The starting design was a 64-residue minibinder that laid two helices against its target, a DUF7674 domain-containing protein from Paenibacillus.

Target sequence: MEKDILISQFLKLFPEFNDRYIEHVEFNQEFLGHVFFGDEVSTHVERLLQEQSDFEQIEKFFRFFEWMALHSDLYIVQVLSTTILYNLGGDIDVLHKVYQYMGHRTKKLSVEIEDLHTGKYFS

Starting design: MDKERFEELGNYVVGHLKAIYDFLQLIKNSEDPEKTAEMFAPAISDMVKSIGAILERYAELARQ

The two are predicted to dock like this:
Amino acid sequence: MEKDILISQFLKLFPEFNDRYIEHVEFNQEFLGHVFFGDEVSTHVERLLQEQSDFEQIEKFFRFFEWMALHSDLYIVQVLSTTILYNLGGDIDVLHKVYQYMGHRTKKLSVEIEDLHTGKYFS
Amino acid sequence: MDKERFEELGNYVVGHLKAIYDFLQLIKNSEDPEKTAEMFAPAISDMVKSIGAILERYAELARQ
């Protein structure tokens, strides 16, 4: 149910990922949200940021991420935090570029994830 | 299975194994490993499932 809500909403906004989704499910025999968003989505956003192109598309992704951040379902929030934001936070140059696009809840989650990268939060 | 496809699947497996290793190190080194493991377990589980699917495809293709 929660995985179906996540992917259904994503593909409604980003139908250009339909073929990638079909291949993902055919290959894995199920939808694996952390794998799909990590492999296909966060890498795509990183490329857009590095190319400094299609800023409207980047804004659209981060509006969707804020929807995930505000969601009541823990799985959806965790795909954002432990996969998408974790991947983006691995490169400080990327992180600086994305900060301006983050909604309020996304920023809060990003800070928590960055504390994990440095070990400050849990040490 | 052609060589290019075999190499692509292998690189995919290595990438996910590396990500799993990193998450396990994060858990091991955290002050609260149980809480950190609970946070990252769904991501690890999804990646393990994907690796399993890849390895089953290797086995199927090798039998052809």
């Amino acid at each position: 149910m929660e995985k179906d809500i996540l992917i259904s909403q994503f593909l409604k906004l980003f139908p250009e990922f339909n073929d990638r989704y079909i291949e993902h499910v055919e290959f894995n025999q199920e939808f694996l949200g952390h794998v799909f968003f990590g492999d296909e989505v966060s890498t795509h956003v990183e490329r857009l940021l590095q190319e400094q192109s299609d800023f409207e598309q980047i804004e659209k992704f981060f509006r969707f991420f804020e929807w995930m951040a505000l969601h009541s379902d823990l799985y959806i929030v965790q795909v954002l935090s432990t996969t998408i934001l974790y991947n983006l936070g691995g490169d400080i140059d990327v992180l600086h570029k994305v900060y301006q696009y983050m909604g309020h809840r996304t920023k809060k989650l990003s800070v928590e994830i960055e504390d994990l990268h440095t070990g400050k939060y849990f040490s | 299975m052609d060589k290019e496809r075999f190499e692509e699947l292998g690189n995919y497996v290595v990438g996910h194994l590396k990500a799993i290793y990193d998450f396990l190190q994060l858990i091991k080194n955290s002050e609260d490993p149980e809480k950190t493991a609970e946070m990252f377990a769904p991501a690890i589980s999804d990646m393990v499932k994907s690796i399993g699917a890849i390895l089953e495809r290797y086995a199927e293709l090798a039998r052809q």

All structures and effects on binding described here were computed, and none was measured.

On the binder's first helix, Tyr12 and His16 hydrogen bonded to target Asp39, while Leu9, Phe23 and Leu26 rested against target Phe27, Tyr86 and Leu116, respectively. On the second, Met39 and Phe40 covered target Thr82 and Leu116, Asp46 and Ser50 supplied hydrogen bonds, and Lys49 formed a salt bridge with target Glu30. Each mutant was made from the best binder so far, the current lead, and compared with it.

Ser30 to Thr with Asp46 to Asn gave a predicted loss. In the binder's loop, Thr30 gave up serine's contact with target Phe122. Asn46 kept the hydrogen bonds to the backbone of target Gly33 and His34 but not the one to Tyr75, and binder Tyr12 lost its bond to target Asp39. Neither substitution could be blamed alone.

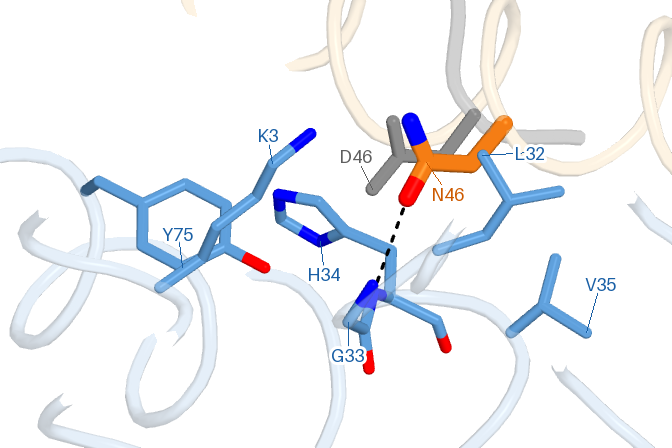
Asp46 to Asn near target Gly33, His34 and Tyr75, with the old side chain gray, the new one orange and target residues blue. Dashes in these pictures mark polar contacts in a single prediction; the description keeps to bonds found in a majority of the models.

Phe23 to Ile with Ala53 to Arg brought a predicted gain, and both entered the current lead. Ile23 still lay against target Tyr86. Where alanine had only touched target Asn28, the long, positive Arg53 bonded to its backbone, reached Gln29 and took over the Glu30 salt bridge from binder Lys49. Either substitution might have been responsible.

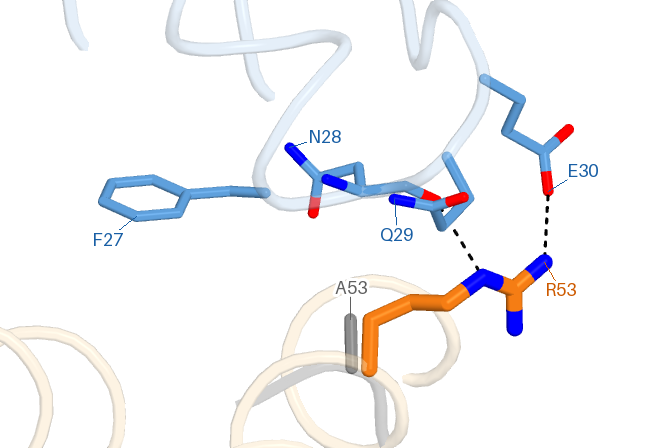
Ala53 to Arg beside target Asn28, Gln29 and Glu30.

Arg57 to Glu left predicted binding about the same, and the lead was kept. Both side chains merely grazed target Phe27 from the second helix, which may explain why reversing the charge mattered little.

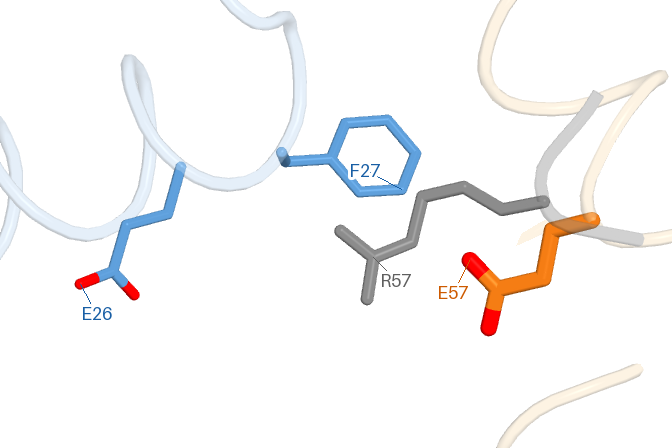
Arg57 to Glu near target Glu26 and Phe27.

A predicted loss followed Ser50 to Asp. Serine had hydrogen bonded to target Asn28, whereas aspartate bonded to the backbone of target His34. The binder shifted, and its Tyr12 and His16 both lost their bonds to target Asp39. The larger, charged group apparently could not fit without disturbing the first helix's contacts.

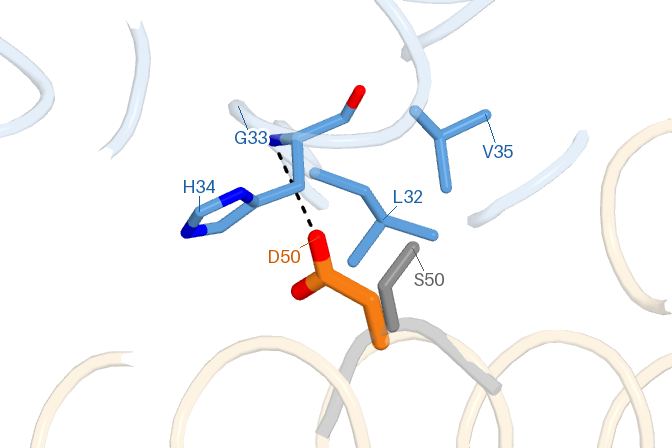
Ser50 to Asp near target Leu32, His34 and Val35, with the old binder laid onto the new pose.

Leu26 to Pro with Lys49 to Arg produced a predicted loss. Arg49 formed a salt bridge with target Glu30 and Pro26 still met target Leu116, but binder Ile23 and Met39 came away from target Tyr86 and Leu116, respectively. Proline lacks the backbone NH that helices use for hydrogen bonding, so it may have distorted the first helix.

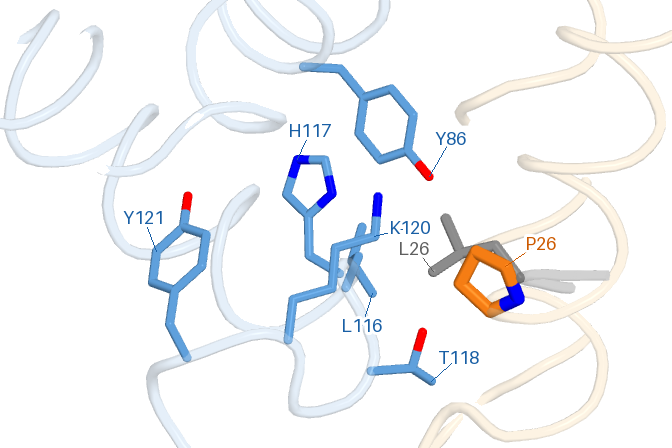
Leu26 to Pro beside target Tyr86 and Leu116.

For Leu9 to Tyr with Asp46 to Asn, the prediction was essentially unchanged, and neither was kept. Tyr9 lay against target Phe27 as leucine had. Asn46 again lacked the bond to target Tyr75, suggesting that it was dispensable, although a regained salt bridge between binder Lys49 and target Glu30 could have compensated.

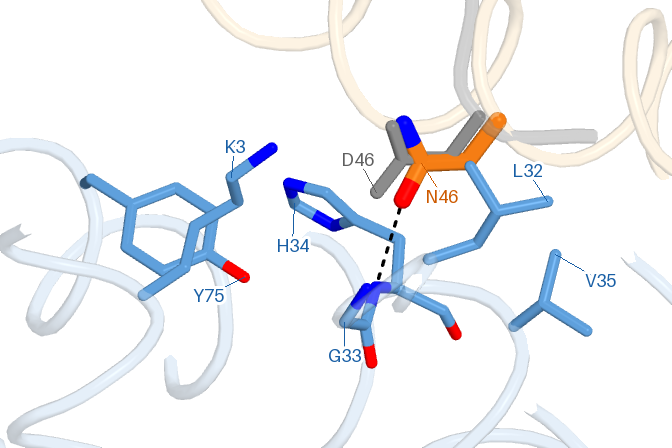
Asp46 to Asn among target Leu32, Gly33, His34 and Tyr75.

Ile23 to Val with Asn29 to Trp was predicted to be neutral, leaving the lead in place. The smaller valine still reached target Tyr86. At the end of the first helix, Trp29 added a contact with target Lys120 that asparagine had lacked, without net benefit to the pair.

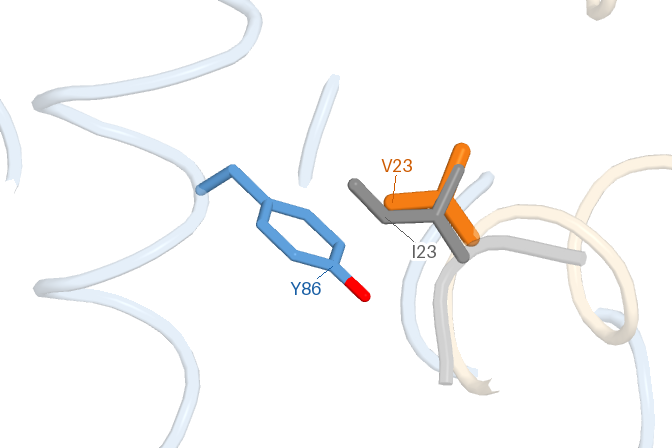
Ile23 to Val beside target Tyr86.

Arg5 to Glu with Asp46 to Leu made no appreciable predicted difference and was set aside. Glu5, early in the first helix, lost arginine's faint touch on target Phe27. Leu46 gave up all of aspartate's hydrogen bonds but stayed against target Leu32 and His34. Nonpolar packing may have replaced polar bonds, whose value is partly offset by the cost of shedding water.

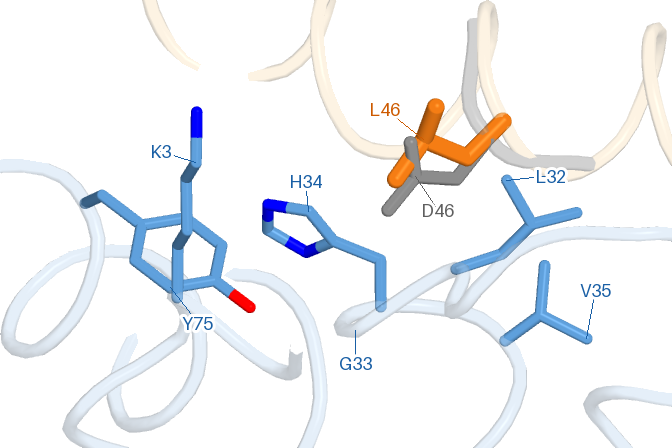
Asp46 to Leu near target Leu32, His34 and Tyr75.

With Arg53 to Ala and Arg57 to Glu, predicted binding held level and the lead stood. Ala53 touched target Phe27 in place of Asn28, Gln29 and Glu30, while position 57 still only brushed Phe27. Binder Lys49 recovered the salt bridge to target Glu30. Arg53 thus looked replaceable, hinting that Ile23 had contributed to the earlier gain.

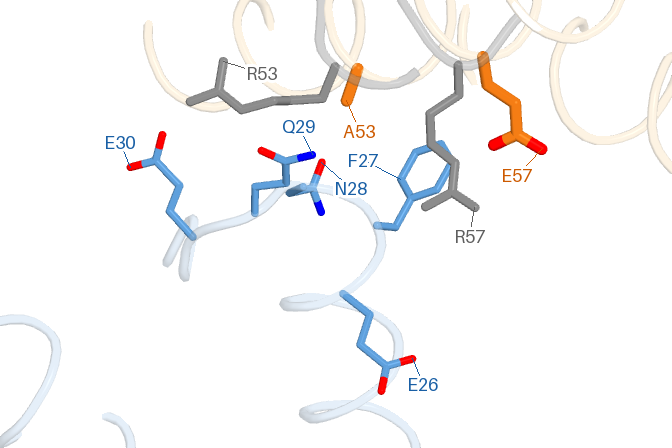
Arg53 to Ala and Arg57 to Glu along target Glu26 through Glu30.

Phe40 to Asn caused a predicted loss. The ring had spanned target Thr82, Tyr86 and Leu116, and asparagine retained only Thr82 while adding a hydrogen bond to target His117. That bond presumably could not repay the packing lost on a largely nonpolar patch.

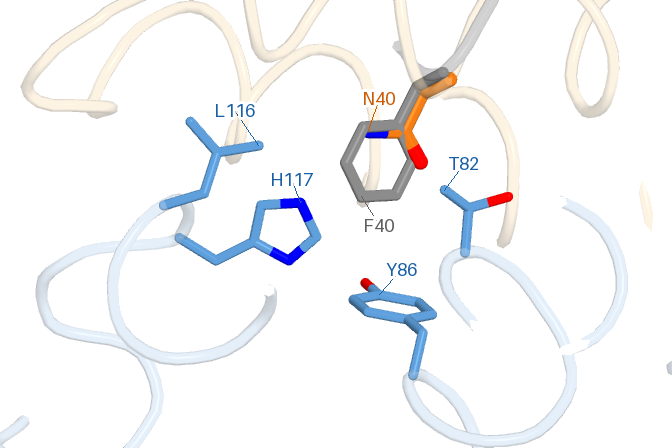
Phe40 to Asn among target Thr82, Tyr86, Leu116 and His117.

Pro42 to Gly with Arg57 to Pro yielded a predicted gain and became the current lead. Pro42 had skimmed target His34 and Gln78, and glycine skimmed only His34. Pro57 lost the light touch on target Phe27, while binder Tyr12 lost its bond to target Asp39. These contacts did not explain the gain. Removing a proline from within the second helix may have eased strain, but that substitution was not tested alone.

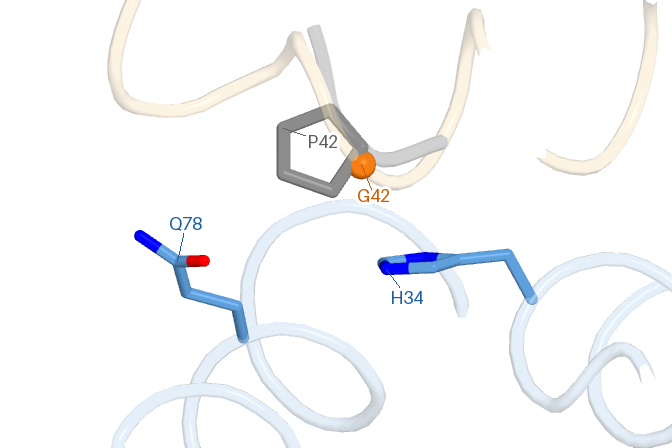
Pro42 to Gly near target His34 and Gln78.

Combining Leu26 to Pro with Arg53 to Val led to a predicted loss. Val53 touched target Asn28 and Gln29 but lacked arginine's hydrogen bond and salt bridge. Pro26 scarcely reached target Leu116, and binder Ile23 again left target Tyr86. The recurrence cast suspicion on Pro26, though it had a partner substitution both times.

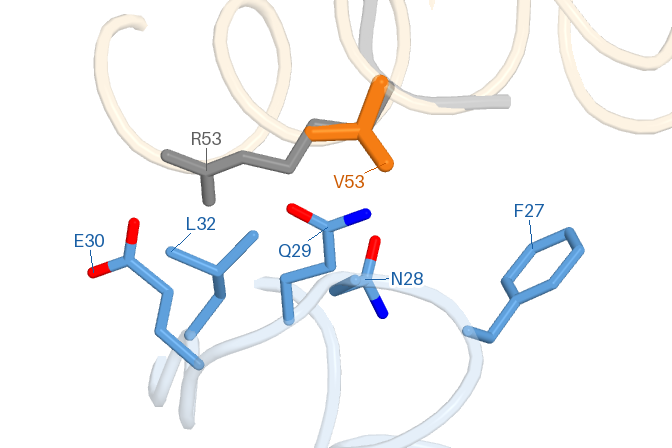
Arg53 to Val beside target Asn28, Gln29 and Glu30.

Met39 to Leu with Ala43 to Ser gave neither a predicted gain nor a loss, so the lead remained. Leu39 held target Thr82 but no longer reached Leu116. Ser43 kept alanine's packing and backbone hydrogen bond with target His34, and its hydroxyl found no new partner.

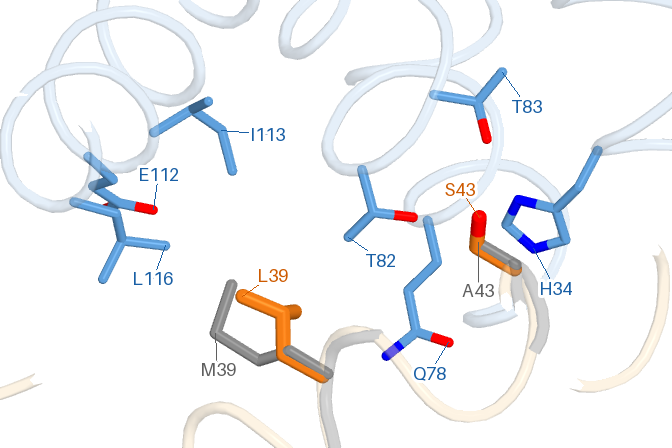
Met39 to Leu and Ala43 to Ser near target His34, Thr82 and Leu116.

The prediction hardly moved for Lys49 to Glu with Arg53 to Met, and neither was adopted. Glu49 still lay on target Leu32 but brought a like charge near Glu30. Met53 met target Asn28 and Gln29 without arginine's polar bonds. Pairing a charge with target Glu30 therefore appeared optional.

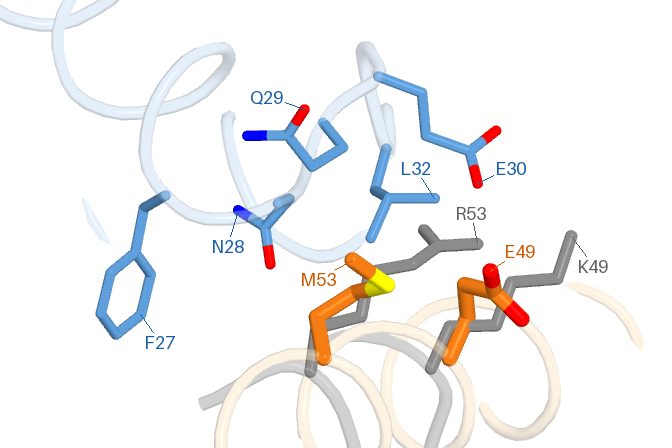
Lys49 to Glu and Arg53 to Met near target Asn28, Glu30 and Leu32.

Thr36 to Ile with Arg53 to Pro was predicted to match the current lead and did not replace it. Ile36, early in the second helix, grazed target Leu116 as threonine had. Pro53 made no lasting target contact, and binder Ile23 left target Tyr86. Arginine's contacts again seemed to count for little.

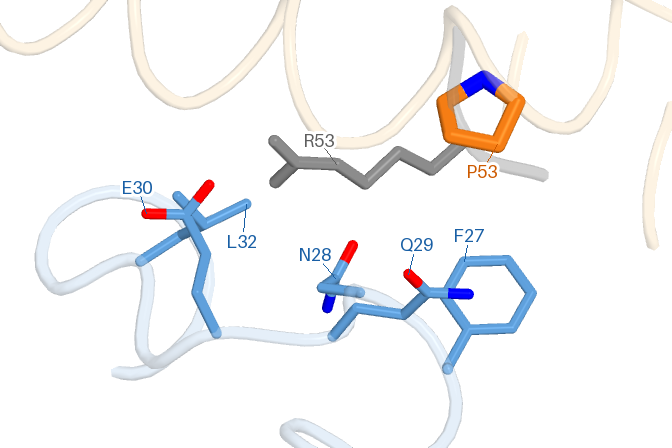
Arg53 to Pro beside target Asn28, Gln29 and Glu30.

Ile54 to Ala delivered a predicted gain and was carried forward. In the current lead, isoleucine had made no steady contact with the target, whereas alanine settled against target Phe27, and binder Lys49 regained its salt bridge to target Glu30. A small side chain that favors helices may have let the second helix sit more snugly.

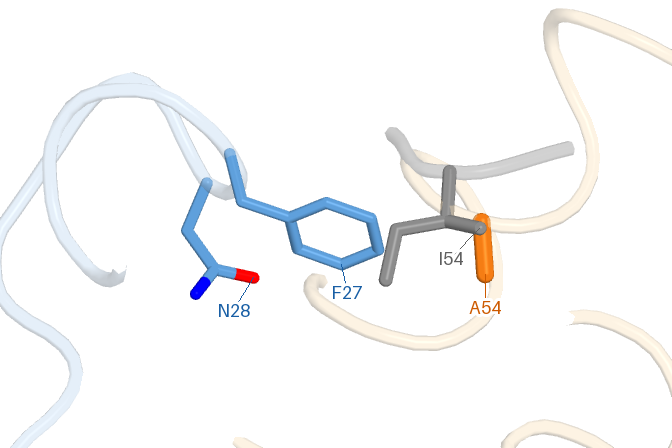
Ile54 to Ala near target Phe27 and Asn28.

That mutant was the best overall, with a large predicted gain over the start and a confidently modelled interface. It carried Phe23 to Ile, Pro42 to Gly, Ala53 to Arg, Ile54 to Ala and Arg57 to Pro.

Final design: MDKERFEELGNYVVGHLKAIYDILQLIKNSEDPEKTAEMFAGAISDMVKSIGRALEPYAELARQ

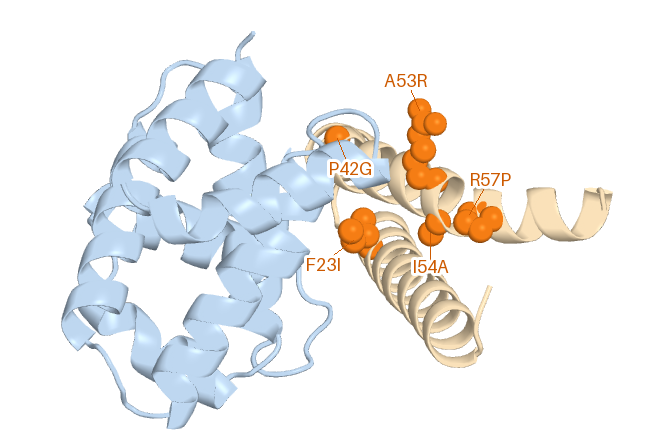
The whole final complex, with the target pale blue, the binder pale orange and side chains that differ from the start as orange spheres.

The predictions favored a binder that covered target Thr82, Tyr86 and Leu116 with nonpolar side chains: a large one at position 40, supported by Leu26, Ile or Val at 23, and Met or Leu at 39. Near target Phe27 and Asn28, they favored small residues, with alanine at 54 and a hydrogen-bonding serine at 50, in a pose that kept binder His16 bonded to target Asp39. Gly42 and Pro57 were favored as a pair. Binder position 46 stayed against target Leu32 and His34 whether polar or nonpolar, and positions 49 and 53 did not appear to need a positive charge. The choices to avoid, by these predictions, were a small polar residue such as asparagine at 40, aspartate at 50 and, probably, proline at 26.